User: The target is a PIN domain-containing protein from Pseudomonadota.

Target sequence: MIPAPQKIVLDTNVCLDLFVFRDPRWAALLAALESGAVQAITREDCRMEYLVVLHYPHLPLDEASRAVSAARFDALITLVAPPVSGIRLPVCTDKDDQKFLELARDASADILITKDKALLKLARKTAKAGLFKIMVPEAWLPAG

Starting binder: QNEYSAAELKRQKKRQKRLLKVMKEHAEISGDEELWESYRKGYKKDLKELKRLIKEAEAEEAAQ

Structure prediction before any mutation:
Amino acid sequence: MIPAPQKIVLDTNVCLDLFVFRDPRWAALLAALESGAVQAITREDCRMEYLVVLHYPHLPLDEASRAVSAARFDALITLVAPPVSGIRLPVCTDKDDQKFLELARDASADILITKDKALLKLARKTAKAGLFKIMVPEAWLPAG
Amino acid sequence: QNEYSAAELKRQKKRQKRLLKVMKEHAEISGDEELWESYRKGYKKDLKELKRLIKEAEAEEAAQ
Repeated sequence: MIPAPQKIVLDTNVCLDLFVFRDPRWAALLAALESGAVQAITREDCRMEYLVVLHYPHLPLDEASRAVSAARFDALITLVAPPVSGIRLPVCTDKDDQKFLELARDASADILITKDKALLKLARKTAKAGLFKIMVPEAWLPAG
Repeated sequence: QNEYSAAELKRQKKRQKRLLKVMKEHAEISGDEELWESYRKGYKKDLKELKRLIKEAEAEEAAQ
């Protein structure tokens, strides 16, 4: 039996690193997404945040490369609409980031990958609750 | 009149500040100081305008 791939949630800045900048520090994570070795998931409001940010000025994107970056997100990250779990989440001090915690809980993700300190402060609480790990991209290791 | 509420404009400000950090990291990795300086200059100009729009939206909402 082949084990199910690790299920992950990526915050917006990690998605920018991977899909806009192709950050060489995260090449292994990008390769794992491309091969299907990990399953990245999103919810519509999280996806919309990424799409909105692609239109912010001064990114090194034109219309064509913005479309490519949006298409890479949609090709590599699965859009889900999981039912809301009744399990309590810790509250993020940044209200706009709570949606990533909700997604990770409701979709039963294994890991939330983020560079945001407000989310990272909650790592101990979510792990202790048996929900998911929260980590920086540097800490991510492929399963197995 | 602003097309966006004060709350949405504040979210845009926060997202642009986070993007500034991403751009700084990538400029440092690439060694491209000209890209960083150009981006930083554009950000400062856009931030000034965004703060003005936030104040206008707050005033408009308070008047309603």

All structures and binding outcomes here are computed, not measured.

Does the binder swap Gln16→Met make it stick better?

Model: No, predicted binding stays roughly where it was. Neither version has a reliable placement on the target, so contacts cannot show what this greasier side chain does in helix 1. Gln16 stays.

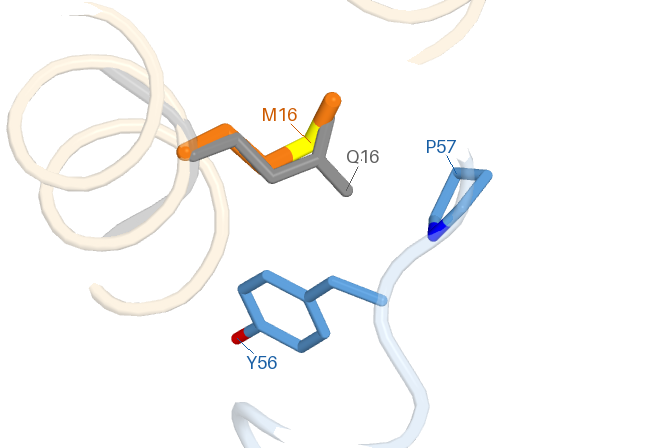
Gln16→Met, with the old side chain gray, the new one orange, and target Tyr56 and Pro57 blue. The close-ups each come from a single predicted structure, whose polar contacts are dashed; a bond that most other predictions lack is treated as absent in the text.

User: Is the mutant with His26→Arg and Asp46→Ser better, worse or the same as the start?

Model: Worse, by prediction, so both are dropped. The swaps add positive charge to helix 1 and remove negative charge from helix 2, but there is no dependable pose to explain the result.

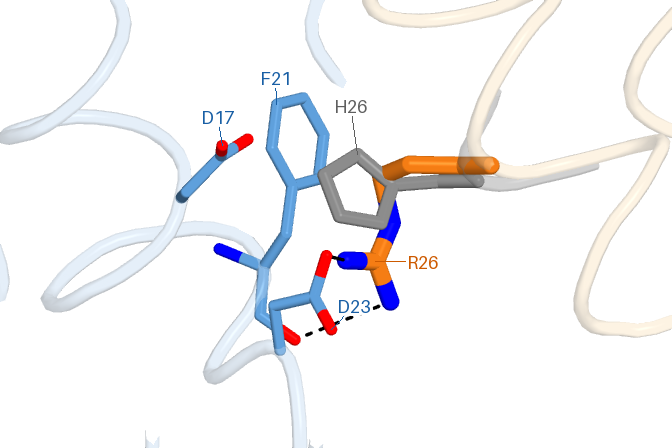
His26→Arg with target Asp17, Phe21 and Asp23.

User: Assume Gln12→Arg is introduced. Is binding predicted to drop?

Model: No, it is predicted to rise. The binder now takes a definite pose, with Arg12 in helix 1 resting against target Tyr56. Arginine's long chain and flat, charged tip plausibly suit that aromatic ring. This becomes the best design so far.

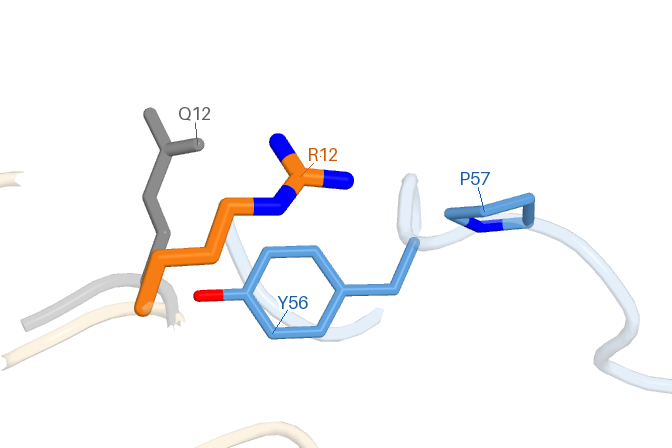
Gln12→Arg with target Tyr56 and Pro57.

User: Ser5→Thr on top of that: keep or toss?

Model: Either, as predicted binding is about the same. Neither side chain at this loop position touches the target consistently. A salt bridge appears between binder Arg11 and target Asp96 without evident benefit, and Ser5 stays.

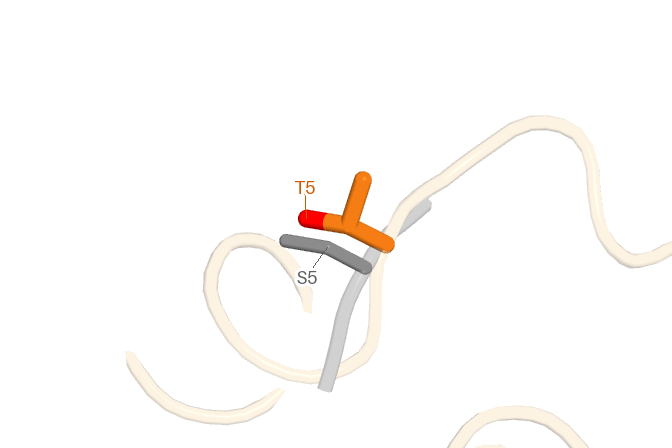
Ser5→Thr, with no target residue near enough to draw.

User: How does Asp46→Ser alone change affinity?

Model: It is expected to lower it. Binder Asp46 hydrogen-bonds to target His58, and with serine the pose becomes uncertain. Serine may lose that bond while offering little in return.

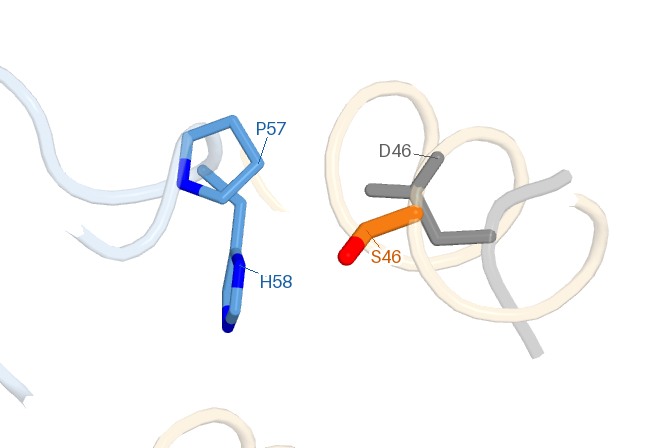
Asp46→Ser with target Pro57 and His58.

User: Does Glu25→Lys disrupt association?

Model: Yes, severely, in the prediction. Although close to the target's acidic Asp17, Glu25 in binder helix 1 forms salt bridges with target Arg25 and Lys115. Lysine probably turns those attractions into repulsion, and no clear pose remains.

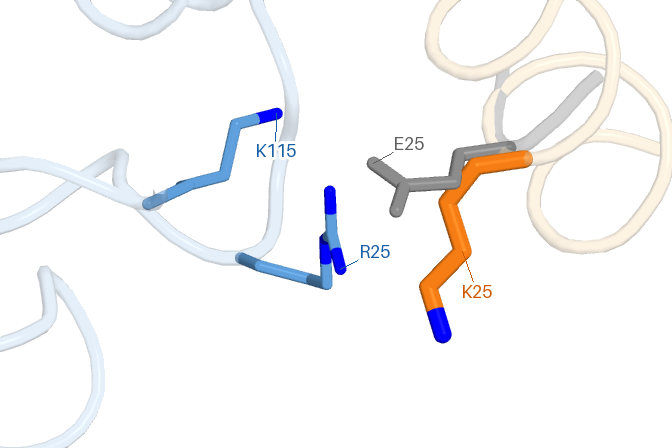
Glu25→Lys laid onto the earlier pose, with target Arg25 and Lys115.

User: Does Arg18→Leu make the binder stick better?

Model: No, predicted binding is far worse. Arg18 in binder helix 1 forms salt bridges with target Asp94, Asp97 and Asp116. Leucine cannot pair with this acidic cluster, which likely explains why the mutant lacks a settled position.

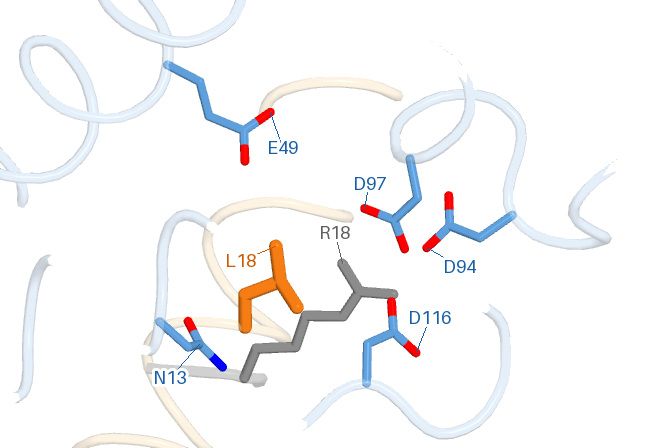
Arg18→Leu with target Asp94, Asp97 and Asp116.

User: Is Leu19→Lys better, worse or the same as the best design so far?

Model: Much worse, as modelled. Leu19 in binder helix 1 nestles against target Val53, Tyr56 and Leu59. With lysine the placement is unreliable, presumably because burying a charge in this hydrophobic patch is costly.

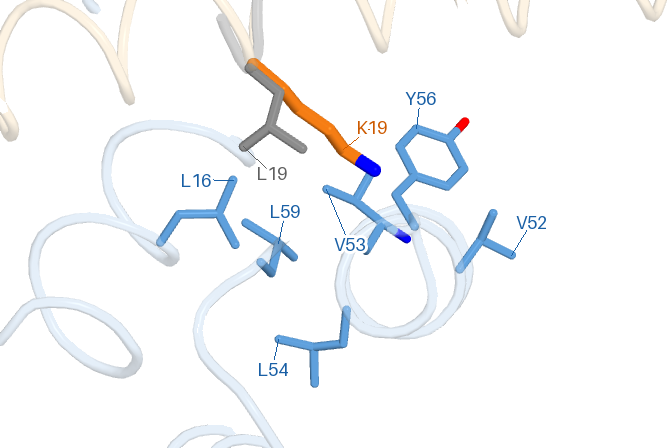
Leu19→Lys laid onto the earlier pose, with target Val53, Tyr56 and Leu59.

User: Suppose Gly42→Arg is made. Does predicted binding fall?

Model: Yes, it is predicted to fall sharply. The backbone of Gly42 in binder helix 2 hydrogen-bonds to target His58. So close an approach may leave no room for arginine, and the mutant has no convincing pose.

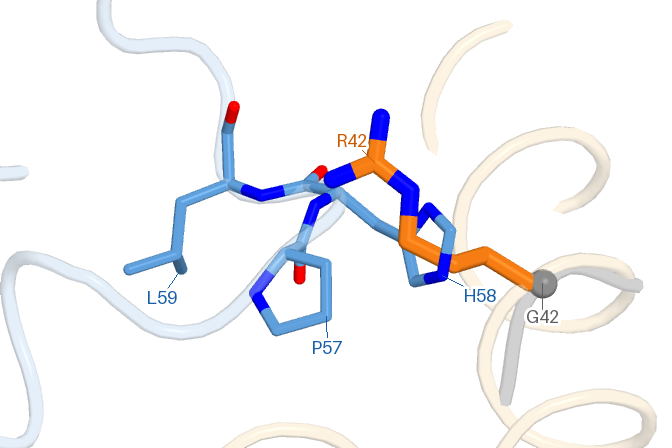
Gly42→Arg laid onto the earlier pose, with target Pro57, His58 and Leu59.

User: Tyr39→Asn: keep or toss?

Model: Toss; computed binding worsens greatly. Tyr39 in binder helix 2 lies against target His58. Small, polar asparagine probably cannot replace the ring's broad surface, and the docking becomes uncertain.

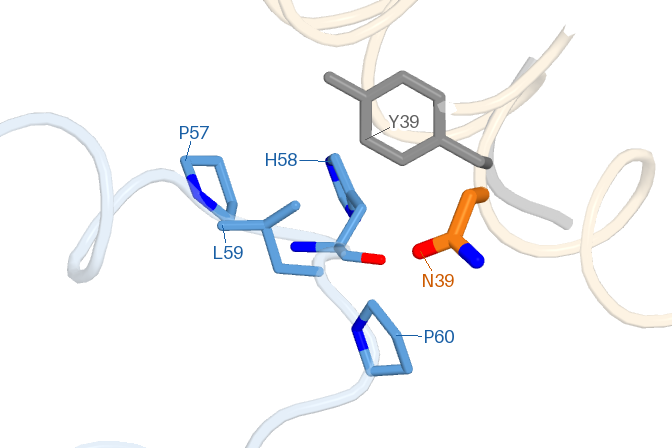
Tyr39→Asn laid onto the earlier pose, with target His58 and Pro60.

User: What does Leu35→Tyr do to affinity?

Model: It is predicted to lower it a great deal. Leu35 in binder helix 2 makes a nonpolar contact with target Pro60. Tyrosine may be too bulky for that spot, though the mutant gives no trustworthy pose to check.

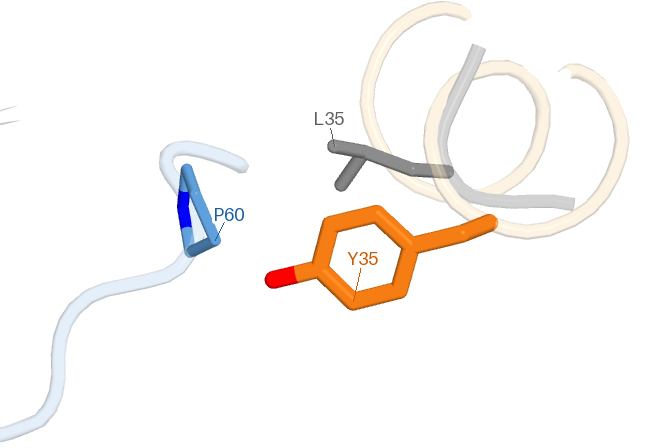
Leu35→Tyr laid onto the earlier pose, with target Pro60.

User: Does Asp46→Asn disrupt association?

Model: Yes, modelled association is badly disrupted. Asparagine matches aspartate in size and could in principle still hydrogen-bond to target His58, yet the defined pose is lost. The contacts do not explain so large an effect.

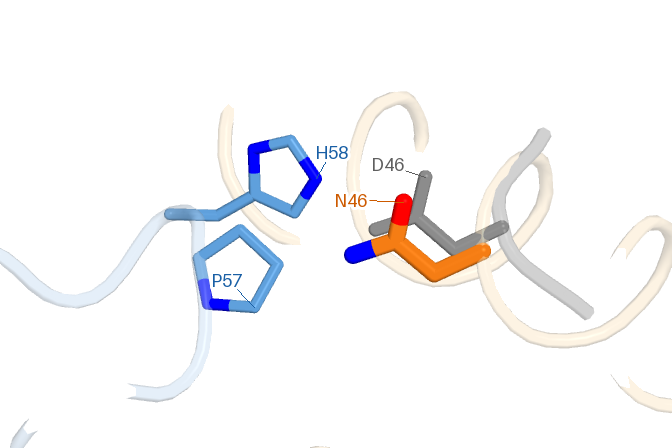
Asp46→Asn laid onto the earlier pose, with target Pro57 and His58.

User: Do Arg12→Val and Tyr39→His together improve binding?

Model: No, predicted binding is far worse, with no secure placement. Binder Arg12 leans on target Tyr56, and binder Tyr39 on target His58. Both replacements are smaller and may cover those rings poorly, but their effects cannot be separated.

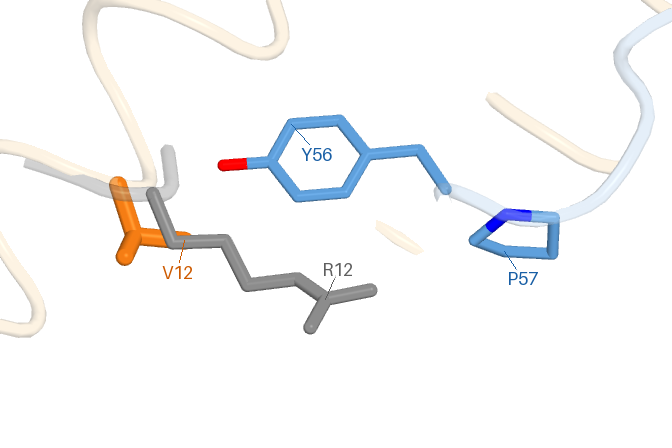
Arg12→Val laid onto the earlier pose, with target Tyr56 and Pro57.

User: Is Lys21→Gln with Asp46→Ala better, worse or the same?

Model: Better, by prediction, and both swaps join the best design so far. Position 21 in helix 1 has no steady target contact before or after. Position 46 trades its hydrogen bond to target His58 for packing against target Pro57. Alanine's methyl group may suit that nonpolar ring better than polar serine or asparagine, though neither swap is tested alone.

Other contacts shift too. Target His58 gains packing from binder Gln16 and Leu19, plus a backbone hydrogen bond with Gln16, and loses binder Tyr39. Binder Met23 and Leu35 leave target Pro60.

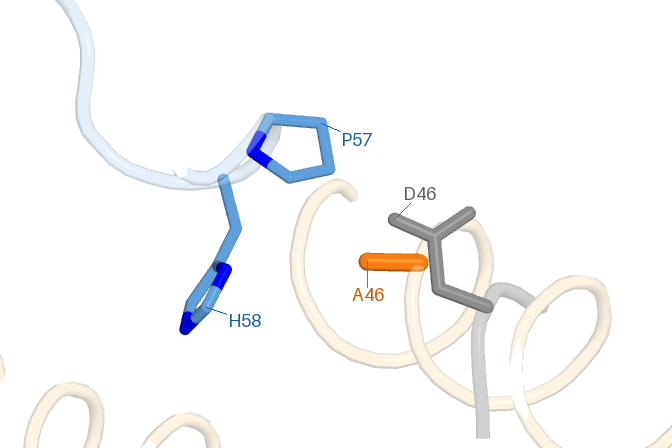
Asp46→Ala with target Pro57 and His58.

User: Assume His26→Arg and Ala46→Ser are introduced. Is binding predicted to drop?

Model: Yes, a steep drop is predicted, and the pose becomes unclear. Binder His26 sits against target Phe21, and binder Ala46 against target Pro57. More polar replacements may spoil either contact. Serine at 46 already fares poorly alone, so Arg26 cannot be singled out.

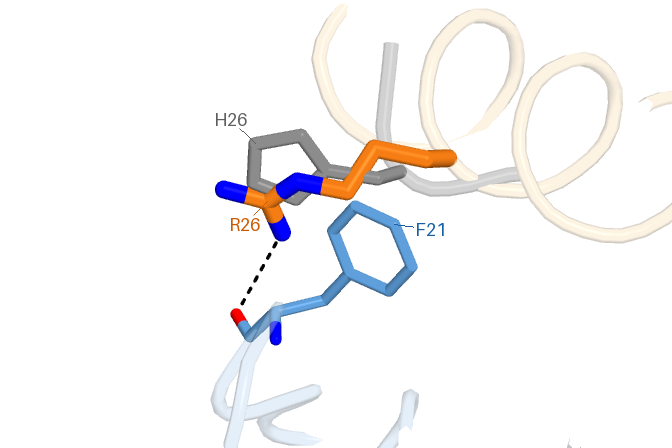
His26→Arg with target Phe21.

User: Val22→Arg: keep or toss?

Model: Toss; expected binding is much weaker. Val22 in binder helix 1 fits against target Asn13 and Phe21. A long, charged side chain probably crowds this site, and no reliable pose emerges.

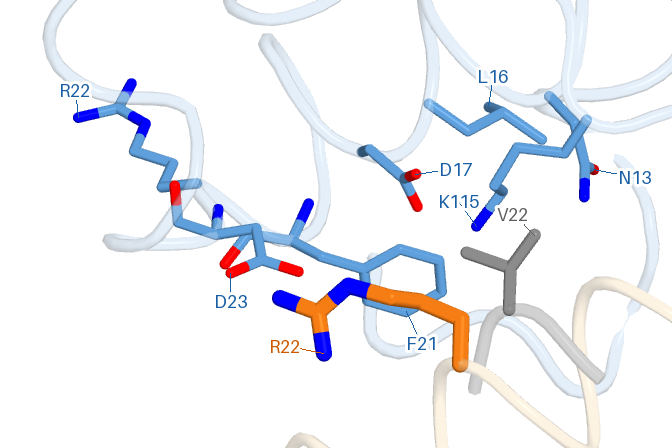
Val22→Arg with target Asn13, Leu16, Asp17 and Phe21.

User: How does Arg15→His change affinity?

Model: It lowers predicted affinity. Both side chains at this helix 1 position touch target Glu49 and Tyr56, but histidine exchanges the salt bridge to target Asp96 for a hydrogen bond to that tyrosine. Shorter and mostly neutral, it seems a poorer match for the acidic surroundings, so Arg15 stays.

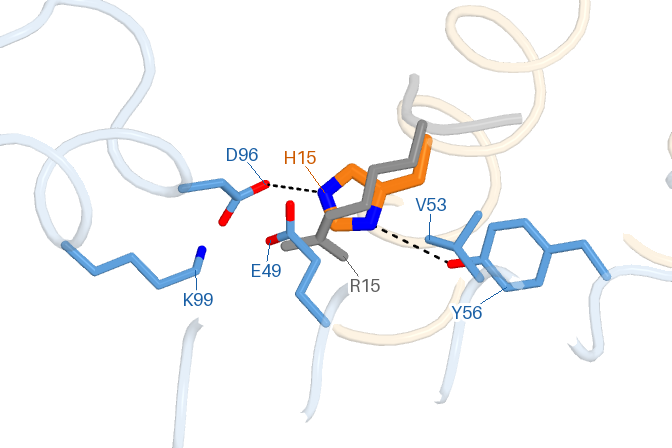
Arg15→His with target Glu49, Tyr56 and Asp96.

User: Does Leu19→Val disrupt association?

Model: No, predicted association is strongly promoted, making this the best design so far. Valine keeps the contacts with target Tyr56, His58 and Leu59, and touches target Leu16 instead of Val53. Binder Arg18 gains a backbone hydrogen bond with target Asn13, binder Glu25 is no longer near the like-charged target Asp23, and binder Arg11 stops packing against target Asp96. A smaller side chain that remains hydrophobic may let helix 1 seat better.

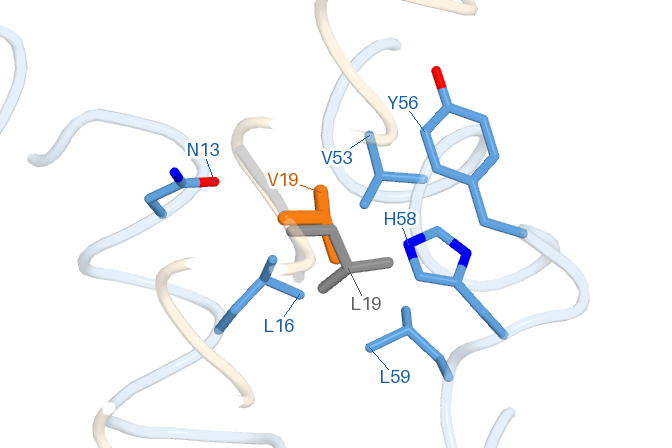
Leu19→Val with target Leu16, Val53, Tyr56, His58 and Leu59.

User: Do Gln16→Tyr and His26→Arg make the binder stick better?

Model: No, computed binding is far worse, and the placement is uncertain. Binder Gln16 lies against target Tyr56 and His58, with a backbone hydrogen bond to the latter, while binder His26 meets target Phe21. Either larger replacement could upset the fit, and neither is kept.

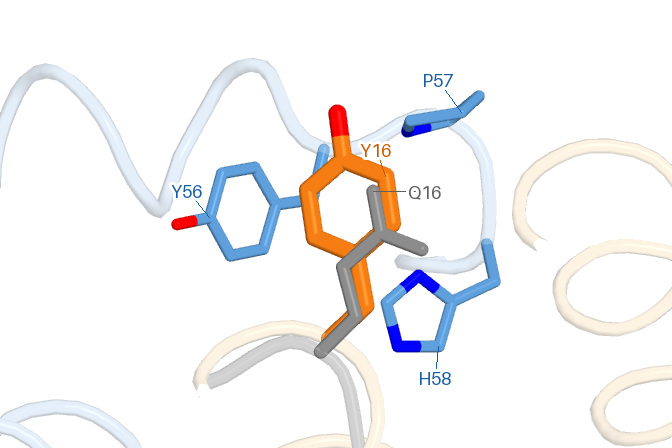
Gln16→Tyr laid onto the earlier pose, with target Tyr56, Pro57 and His58.

User: Which design is best overall, and what does this target want?

Model: The best carries Gln12→Arg, Leu19→Val, Lys21→Gln and Asp46→Ala. It has a confidently modelled interface and is predicted to bind far better than the start.

Final binder: QNEYSAAELKRRKKRQKRVLQVMKEHAEISGDEELWESYRKGYKKALKELKRLIKEAEAEEAAQ

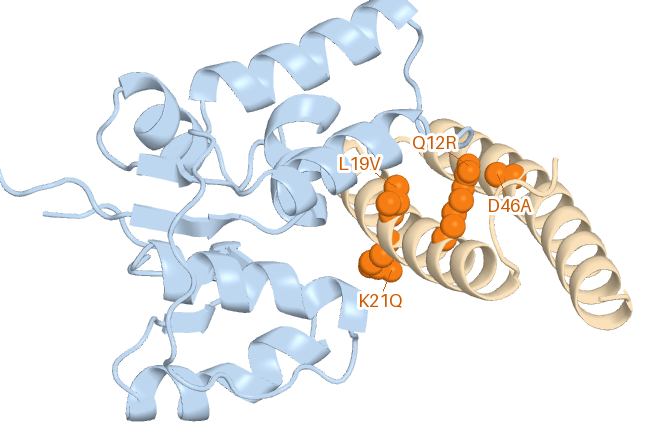
The final complex, with the target pale blue, the binder pale orange and the changed side chains as orange spheres.

The predictions favor an interface carried mainly by helix 1, with matched charges around a hydrophobic center. Binder Arg11, Lys14, Arg15 and Arg18 supply positive charge to the target's Glu49, Asp94, Asp96, Asp97 and Asp116, while binder position 25 needs negative charge for target Arg25 and Lys115. Between them, compact valines at 19 and 22 suit the target surface around Leu16, Phe21 and Leu59. Binder Arg12 and Gln16 cover target Tyr56, and binder Met23 and His26 cover target Phe21.

On helix 2, the predictions favor keeping Leu35, tyrosines at 39 and 43 against target Pro60 and His58, and small residues at Gly42 and Ala46. They disfavor charges at 19 or 22, removing arginine at 15 or 18, reversing the charge at 25, added bulk at 35 or 42, asparagine at 39, and serine or asparagine at 46.